Engineer: The target is a PRC-barrel domain containing protein from Streptomyces: METWEGTGAVTTGITLRWGRHELMGQLVTDPTTGRVGRLDGVLEHVARGAGRVLRVEAHMRPVDGSGVEWTADANALVPMTESS

The starting design is a 93-residue minibinder: QRLLGEGLEVERPSDLRRLSRPIDRHPGSEEARPAYIFVRSVVRLAIADPGATIEEFLAVLSREGGRIALRIVIAETRDPARRRRARRALRRQ

The predicted pose of the binder on its target:
């Protein structure tokens, strides 16, 4: 059995939870970088015990086949229906 | 409905191995995308912890999950020794 103690944040009881997002699966603009991508998923980082959501992490894929995926604050995303 | 609308809890190594297994079955597929996203988030949390023993963490992932995690470590860690160890581990696979 291999030990887990060395991963810190993972072993200290952080919970990764799938979040909902109204733009899930749609094209979004990430205003922090100006990039456009498909909203591929949302993970909530939840503190053990208190249940407080520490972070809502959006995962985006580029639609142009570049393969460079990125993350941003899910609450900052804007729909691609109008250019920003 | 374990992956949508409910929490995914990673408090034990066996949880991560189980959750990463779809990557082994269908690498690069849309079916495996949730597992890829999950592994990426876990690895980035581990990289941010300077005390983490990344090799032990990676040994509990599925085979393809471990390869993806090693590539993320190589690209993103600021620790040259960790990068070297990750490169070595990736070559052995």
């Amino acid at each position: 059995m291999e030990t887990w103690e060395g991963t810190g944040a993972v072993t200290t009881g952080i919970t990764l939870r799938w979040g909902r997002h109204e733009l899930m699966g749609q094209l979004v603009t990430d205003p922090t970088t100006g990039r456009v991508g498909r909203l591929d998923g949302v993970l909530e980082h939840v503190a053990r015990g208190a249940g407080r959501v520490l972070r809502v992490e959006a995962h985006m894929r580029p639609v142009d086949g570049s393969g460079v995926e990125w993350t941003a604050d899910a609450n900052a995303l804007v729909p691609m229906t109008e250019s920003s | 409905q374990r992956l949508l609308g409910e929490g995914l809890e990673v408090e034990r190594p066996s949880d991560l191995r189980r959750l990463s297994r779809p990557i082994d079955r269908h690498p690069g597929s849309e079916e495996a995308r949730p597992a890829y996203i999950f592994v990426r988030s876990v690895v980035r949390l581990a990289i941010a912890d300077p005390g983490a023993t990344i090799e032990e963490f990676l040994a509990v992932l599925s085979r393809e999950g471990g390869r993806i995690a090693l590539r993320i470590v190589i690209a993103e860690t600021r620790d040259p020794a960790r990068r070297r160890r990750a490169r070595r581990a990736l070559r052995r696979q």

Where do they meet?

Analyst: Every structure here is a model, and every binding outcome is predicted from those models, not measured. Binder helix 2 lays P34, I37, F38, V42 and L45 across the target's strands, around target L16, W18 and L43. Binder E30, R33 and R40 form salt bridges with a charged patch of target D40, R61 and E69, while helices 1 and 3 reach target W4.

Engineer: Each round mutates the incumbent, the best binder so far. What does R40→G/L45→M/E56→N do?

Analyst: Computed binding drops sharply, and the variant cannot be placed reliably. Binder R40 paired with target E69, L45 touched target I14, L16 and H45, and E56 had no regular partner. Glycine removes a charge and may loosen helix 2, but the mutations' effects can't be separated.

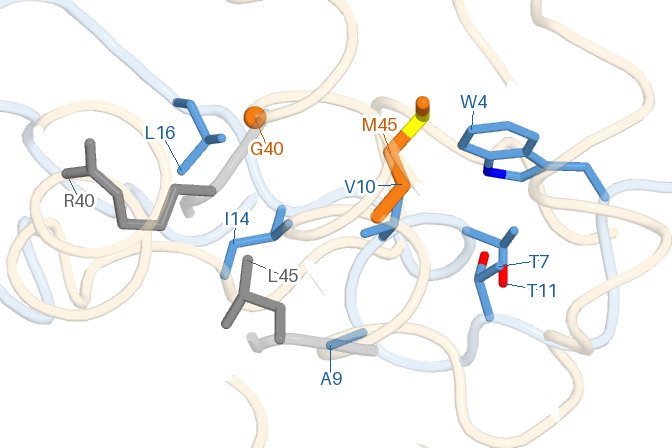
L45→M and R40→G overlaid on the earlier pose near target V10, I14 and L16, with old side chains gray, new ones orange and target residues blue. Each close-up shows one of several predicted models, with close polar atoms joined by dashes; the description keeps to bonds found in a majority of the models.

Engineer: And G51→N, in a loop?

Analyst: It scores level with the incumbent. Neither residue holds a contact with the target, although binder V10 slips off target W4.

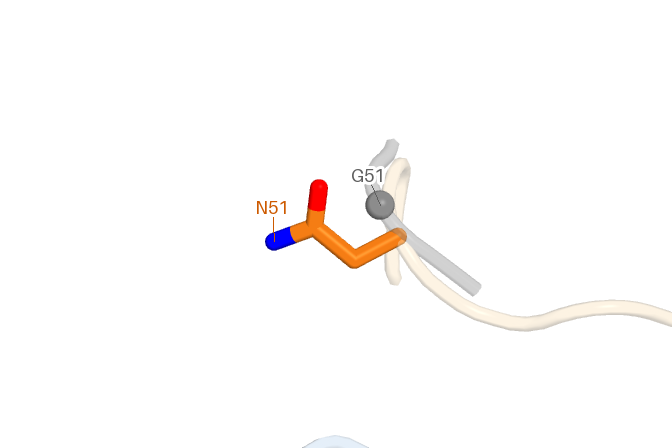
G51→N, with no target residue near enough to draw.

Engineer: What about I37→W, in helix 2?

Analyst: Predicted affinity is about the same. Tryptophan keeps isoleucine's contacts with target W18, D40, L43 and H59, reaches G41 and hydrogen-bonds to D40. However, the binder shifts and its V10 and L16 leave target W4, perhaps cancelling those gains.

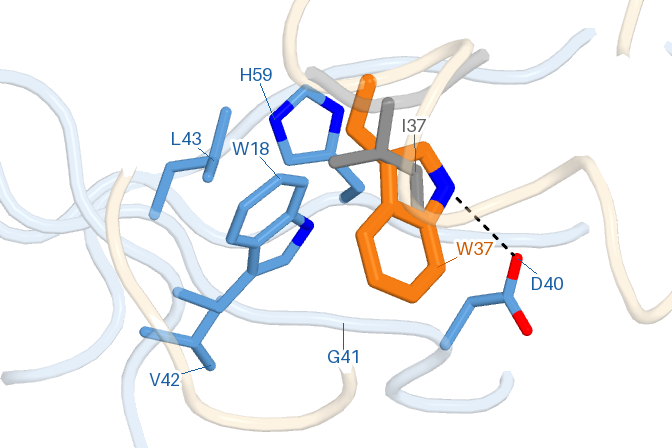
I37→W among target W18, D40, G41, L43 and H59.

Engineer: How does L45→A fare?

Analyst: It is predicted to diminish binding. Alanine is probably too short to cover target I14, L16 and H45 as leucine does, though there is no dependable pose to confirm that.

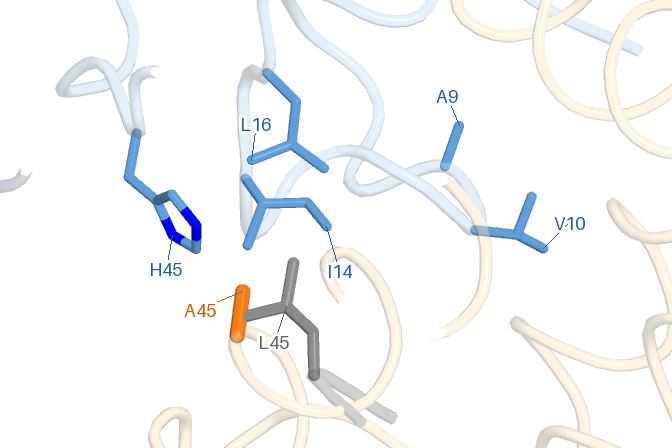
L45→A beside target I14, L16 and H45.

Engineer: What happens with R33→Y?

Analyst: Computed binding hardly moves. Arginine forms salt bridges with target D40 and E69 but sits against the positive R61. Tyrosine rests on D40 and R61, plausibly shedding attraction and repulsion together. In the shifted pose, binder Y36 hydrogen-bonds to target E69, while some contacts with target W4 and W18 lapse.

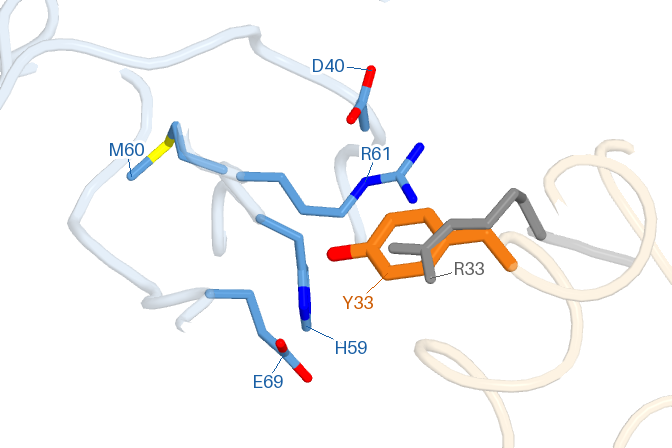
R33→Y near target D40, R61 and E69.

Engineer: And E9→N, in the N-terminal loop?

Analyst: The prediction is essentially unchanged. Glutamate lies against target T15, which asparagine only grazes, so that contact seems to contribute little.

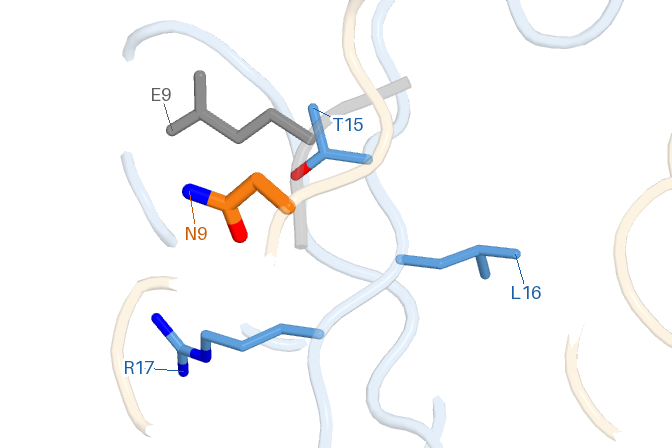
E9→N beside target T15, L16 and R17.

Engineer: What comes of L3→I/L16→V/V42→D?

Analyst: That is expected to be a much weaker binder, with no trustworthy pose. Binder L3 had no stable partner, binder L16 touched target W4, and binder V42 touched target L16. Aspartate against that leucine could be costly, but this round doesn't isolate it.

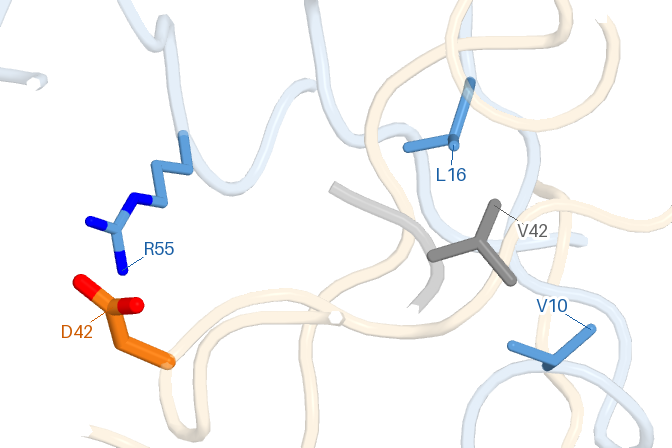
V42→D overlaid on the earlier pose, near target V10, L16 and R55.

Engineer: What about V60→M, in helix 3?

Analyst: It scores much like the incumbent. Valine just brushes target E2 and methionine finds no lasting partner, consistent with a peripheral position.

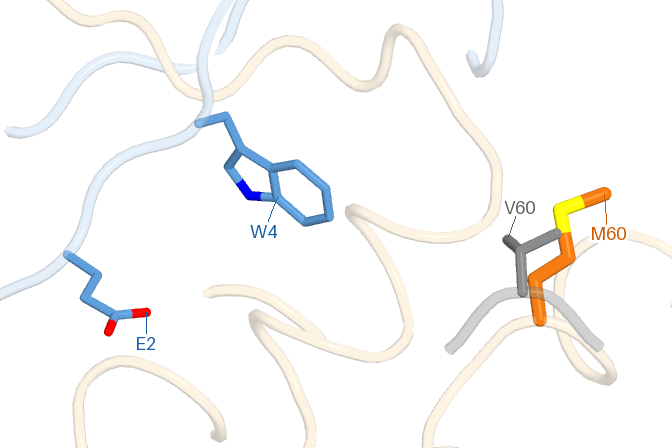
V60→M near target E2 and W4.

Engineer: And D49→S, in the loop after helix 2?

Analyst: Predicted affinity holds steady. Aspartate skims target A9, and serine skims A9 and T12, so little is exchanged. The starting design is still the incumbent.

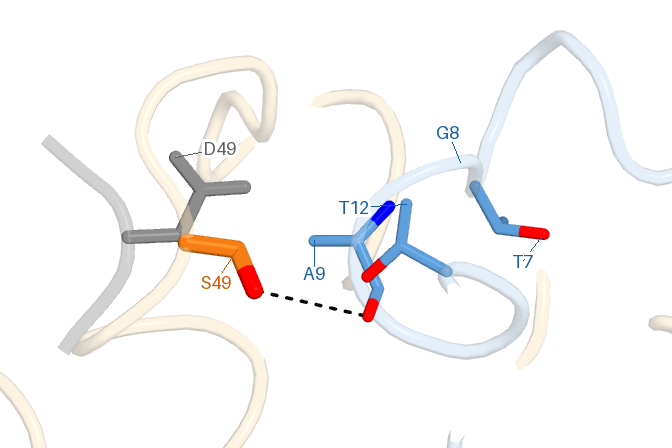
D49→S near target A9 and T12.

Engineer: How does F38→M/S41→A/A46→V do, all in helix 2?

Analyst: Computed binding goes up, and this becomes the incumbent. Where phenylalanine met only target L16, flexible methionine reaches L16, W18 and L43. Binder A41 gives up serine's hydrogen bonds to target E57 and H59 for light contact with L16 and L43, and binder V46 newly grazes target A9. Better hydrophobic coverage may explain the gain, but the credit belongs to the set.

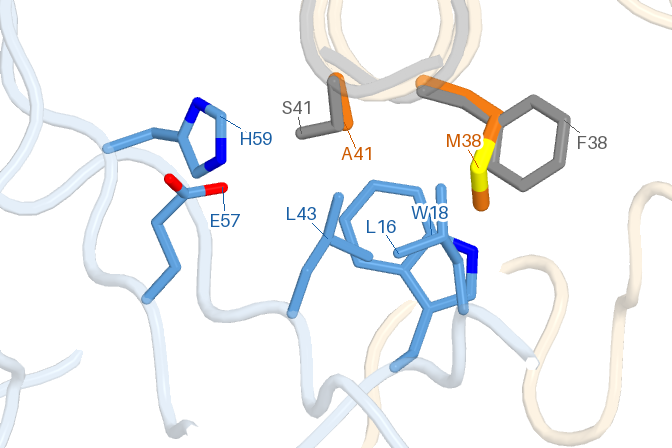
F38→M and S41→A among target L16, W18, L43, E57 and H59.

Engineer: On that design, what does A41→M do?

Analyst: It makes no appreciable predicted difference, so alanine stays. Methionine extends to target L43, E57, H59 and T71, suggesting there is room here but little reward for filling it.

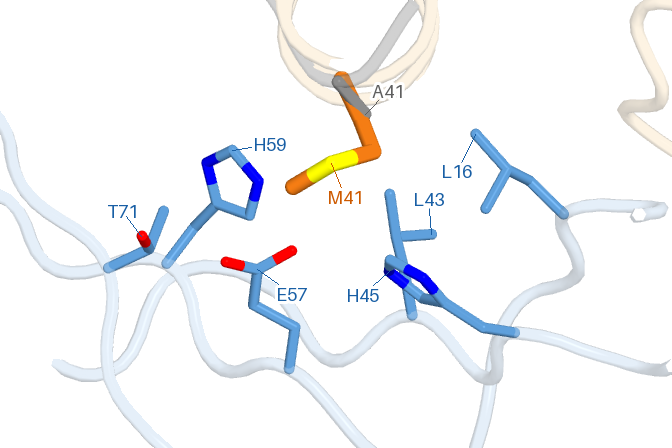
A41→M among target L43, E57, H59 and T71.

Engineer: And R33→K?

Analyst: The two score about equally, and arginine remains. Lysine keeps the salt bridge to target D40, loses the one to E69 and avoids crowding R61, possibly another even trade.

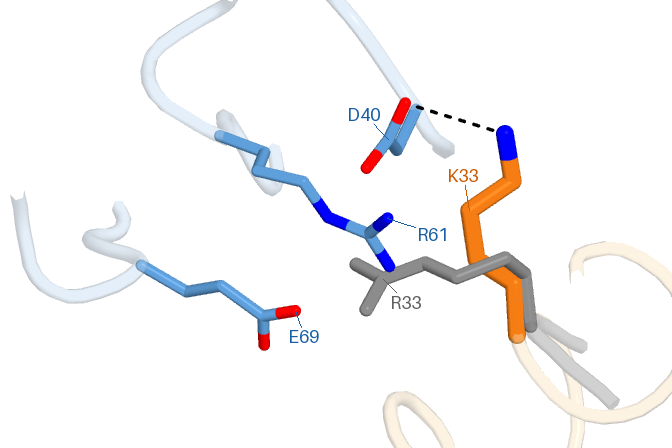
R33→K near target D40, R61 and E69.

Engineer: What about V42→A?

Analyst: It is predicted to boost binding and is carried forward. Valine by now only brushes target L16, and alanine lightly meets target V10, T11 and L16. The larger change is elsewhere: as the pose shifts, binder L8 and V10 form backbone hydrogen bonds with target W18 and L16 respectively, and binder E6 pairs with target R20. A small, uncharged side chain may let the N-terminal loop settle along the target's strand.

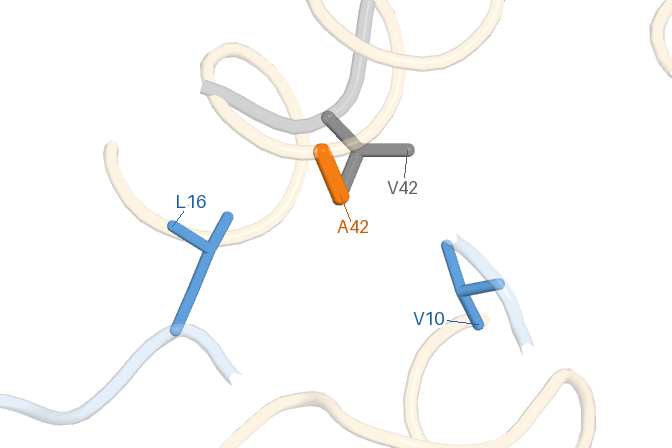
V42→A beside target V10 and L16.

Engineer: How does P13→Y fare, in helix 1?

Analyst: Predicted affinity is lower, so proline stays. It sits against target V10, whereas tyrosine only skims target W4, G6 and T7. The binder moves and its E6 loses target R20, perhaps because the larger ring fits poorly.

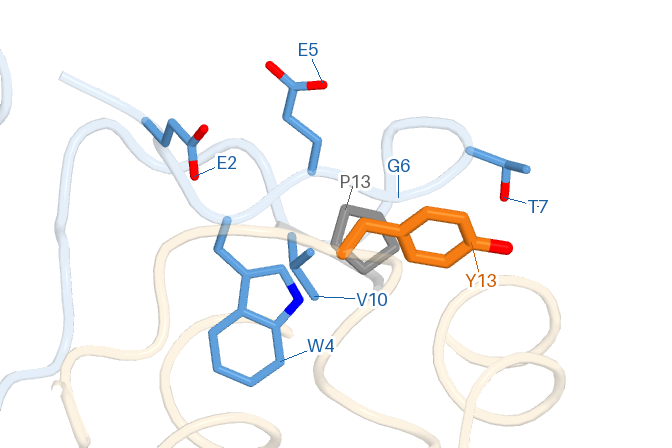
P13→Y near target W4, G6, T7 and V10.

Engineer: And F57→K, in helix 3?

Analyst: It scores above the incumbent and replaces it. Phenylalanine touched target W4 in the starting design, but at this stage neither it nor lysine has a persistent partner. The contacts don't explain the gain.

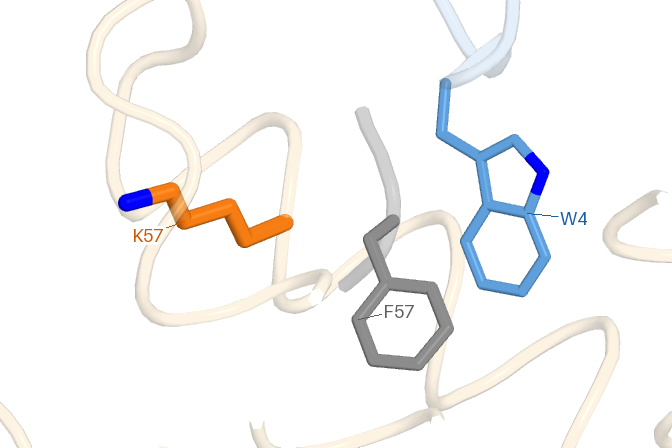
F57→K near target W4.

Engineer: What does E6→W/L8→M/R12→Y do to the N-terminal loop?

Analyst: Computed binding falls steeply, and the set is dropped. Tryptophan loses the salt bridge to target R20, methionine keeps the backbone bond to target W18, and tyrosine swaps faint contact with target W4 and E5 for a hydrogen bond to T12. The lost charge pair may matter, but the pose also shifts and no mutation is isolated.

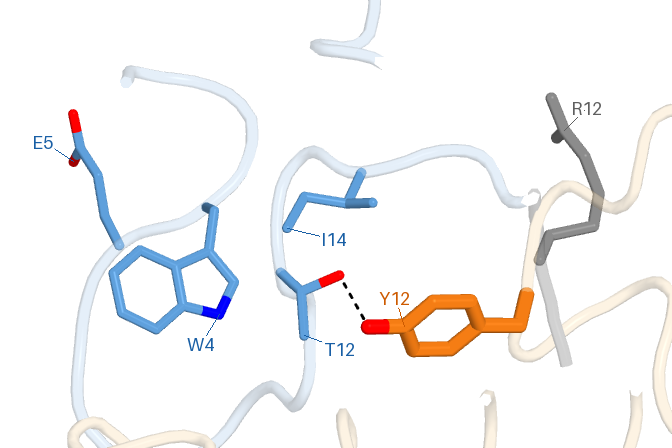
R12→Y near target W4, E5, T12 and I14.

Engineer: What about G5→W, in the same loop?

Analyst: It scores far below the incumbent. Glycine grazes target W18, while tryptophan makes no sustained contact and the binder repositions. The loop may need glycine's small size or backbone freedom.

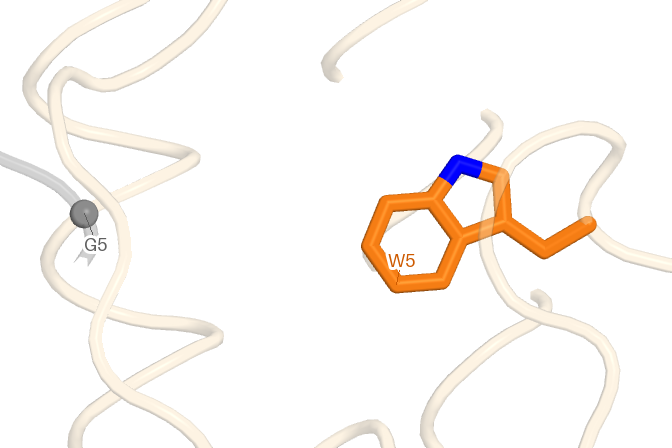
G5→W with the old binder overlaid on the new pose, and no target residue near enough to draw.

Engineer: And I37→V?

Analyst: Predicted affinity is much lower. Valine retains target W18 and H59 but loses D40 and L43. The pose shifts, and binder P34 leaves target W18 while binder L4 moves onto W18 and D40. Since tryptophan was tolerated on an earlier design, this position seems to need at least isoleucine's reach.

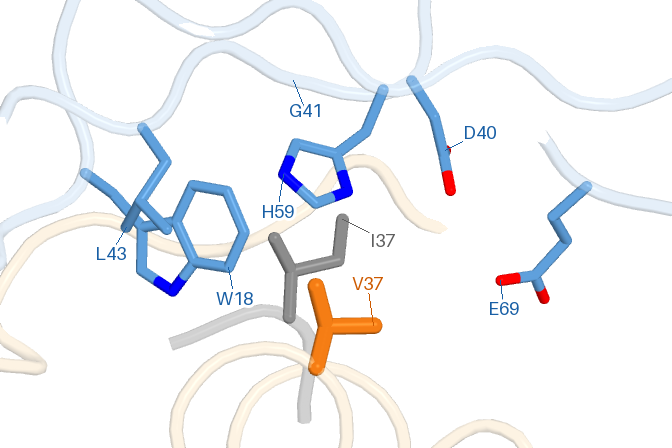
I37→V among target W18, D40, L43 and H59.

Engineer: Which design comes out best?

Analyst: The one carrying F38→M/S41→A/V42→A/A46→V/F57→K, expected to be a far stronger binder than the start: QRLLGEGLEVERPSDLRRLSRPIDRHPGSEEARPAYIMVRAAVRLVIADPGATIEEKLAVLSREGGRIALRIVIAETRDPARRRRARRALRRQ

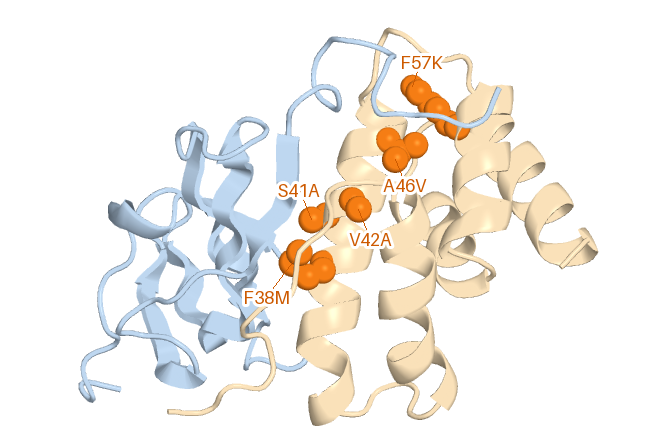
The final complex, with the target pale blue, the binder pale orange and side chains that differ from the start as orange spheres.

Engineer: So what does this target want from a binder?

Analyst: The predictions favor a hydrophobic helix face over target L16, W18 and L43. On the binder, that means isoleucine or something larger at 37, leucine over alanine at 45, and a small alanine at 42. M38, A41 and V46 are favored as a group, and lysine at 57 for unclear reasons.

They also favor a loop whose residues 8 and 10 bond to the target's backbone, with binder G5 retained, E6 facing target R20, and P13 just beyond, against target W4. Binder E30, R33 and R40 complement the charged patch, although position 33 accepts lysine or tyrosine.

The models argue against shortening 37 or 45, against bulky aromatics at 5 or 13 and, less certainly, against a charge at 42. Extra contacts from larger side chains at 37 or 41 bring no predicted gain.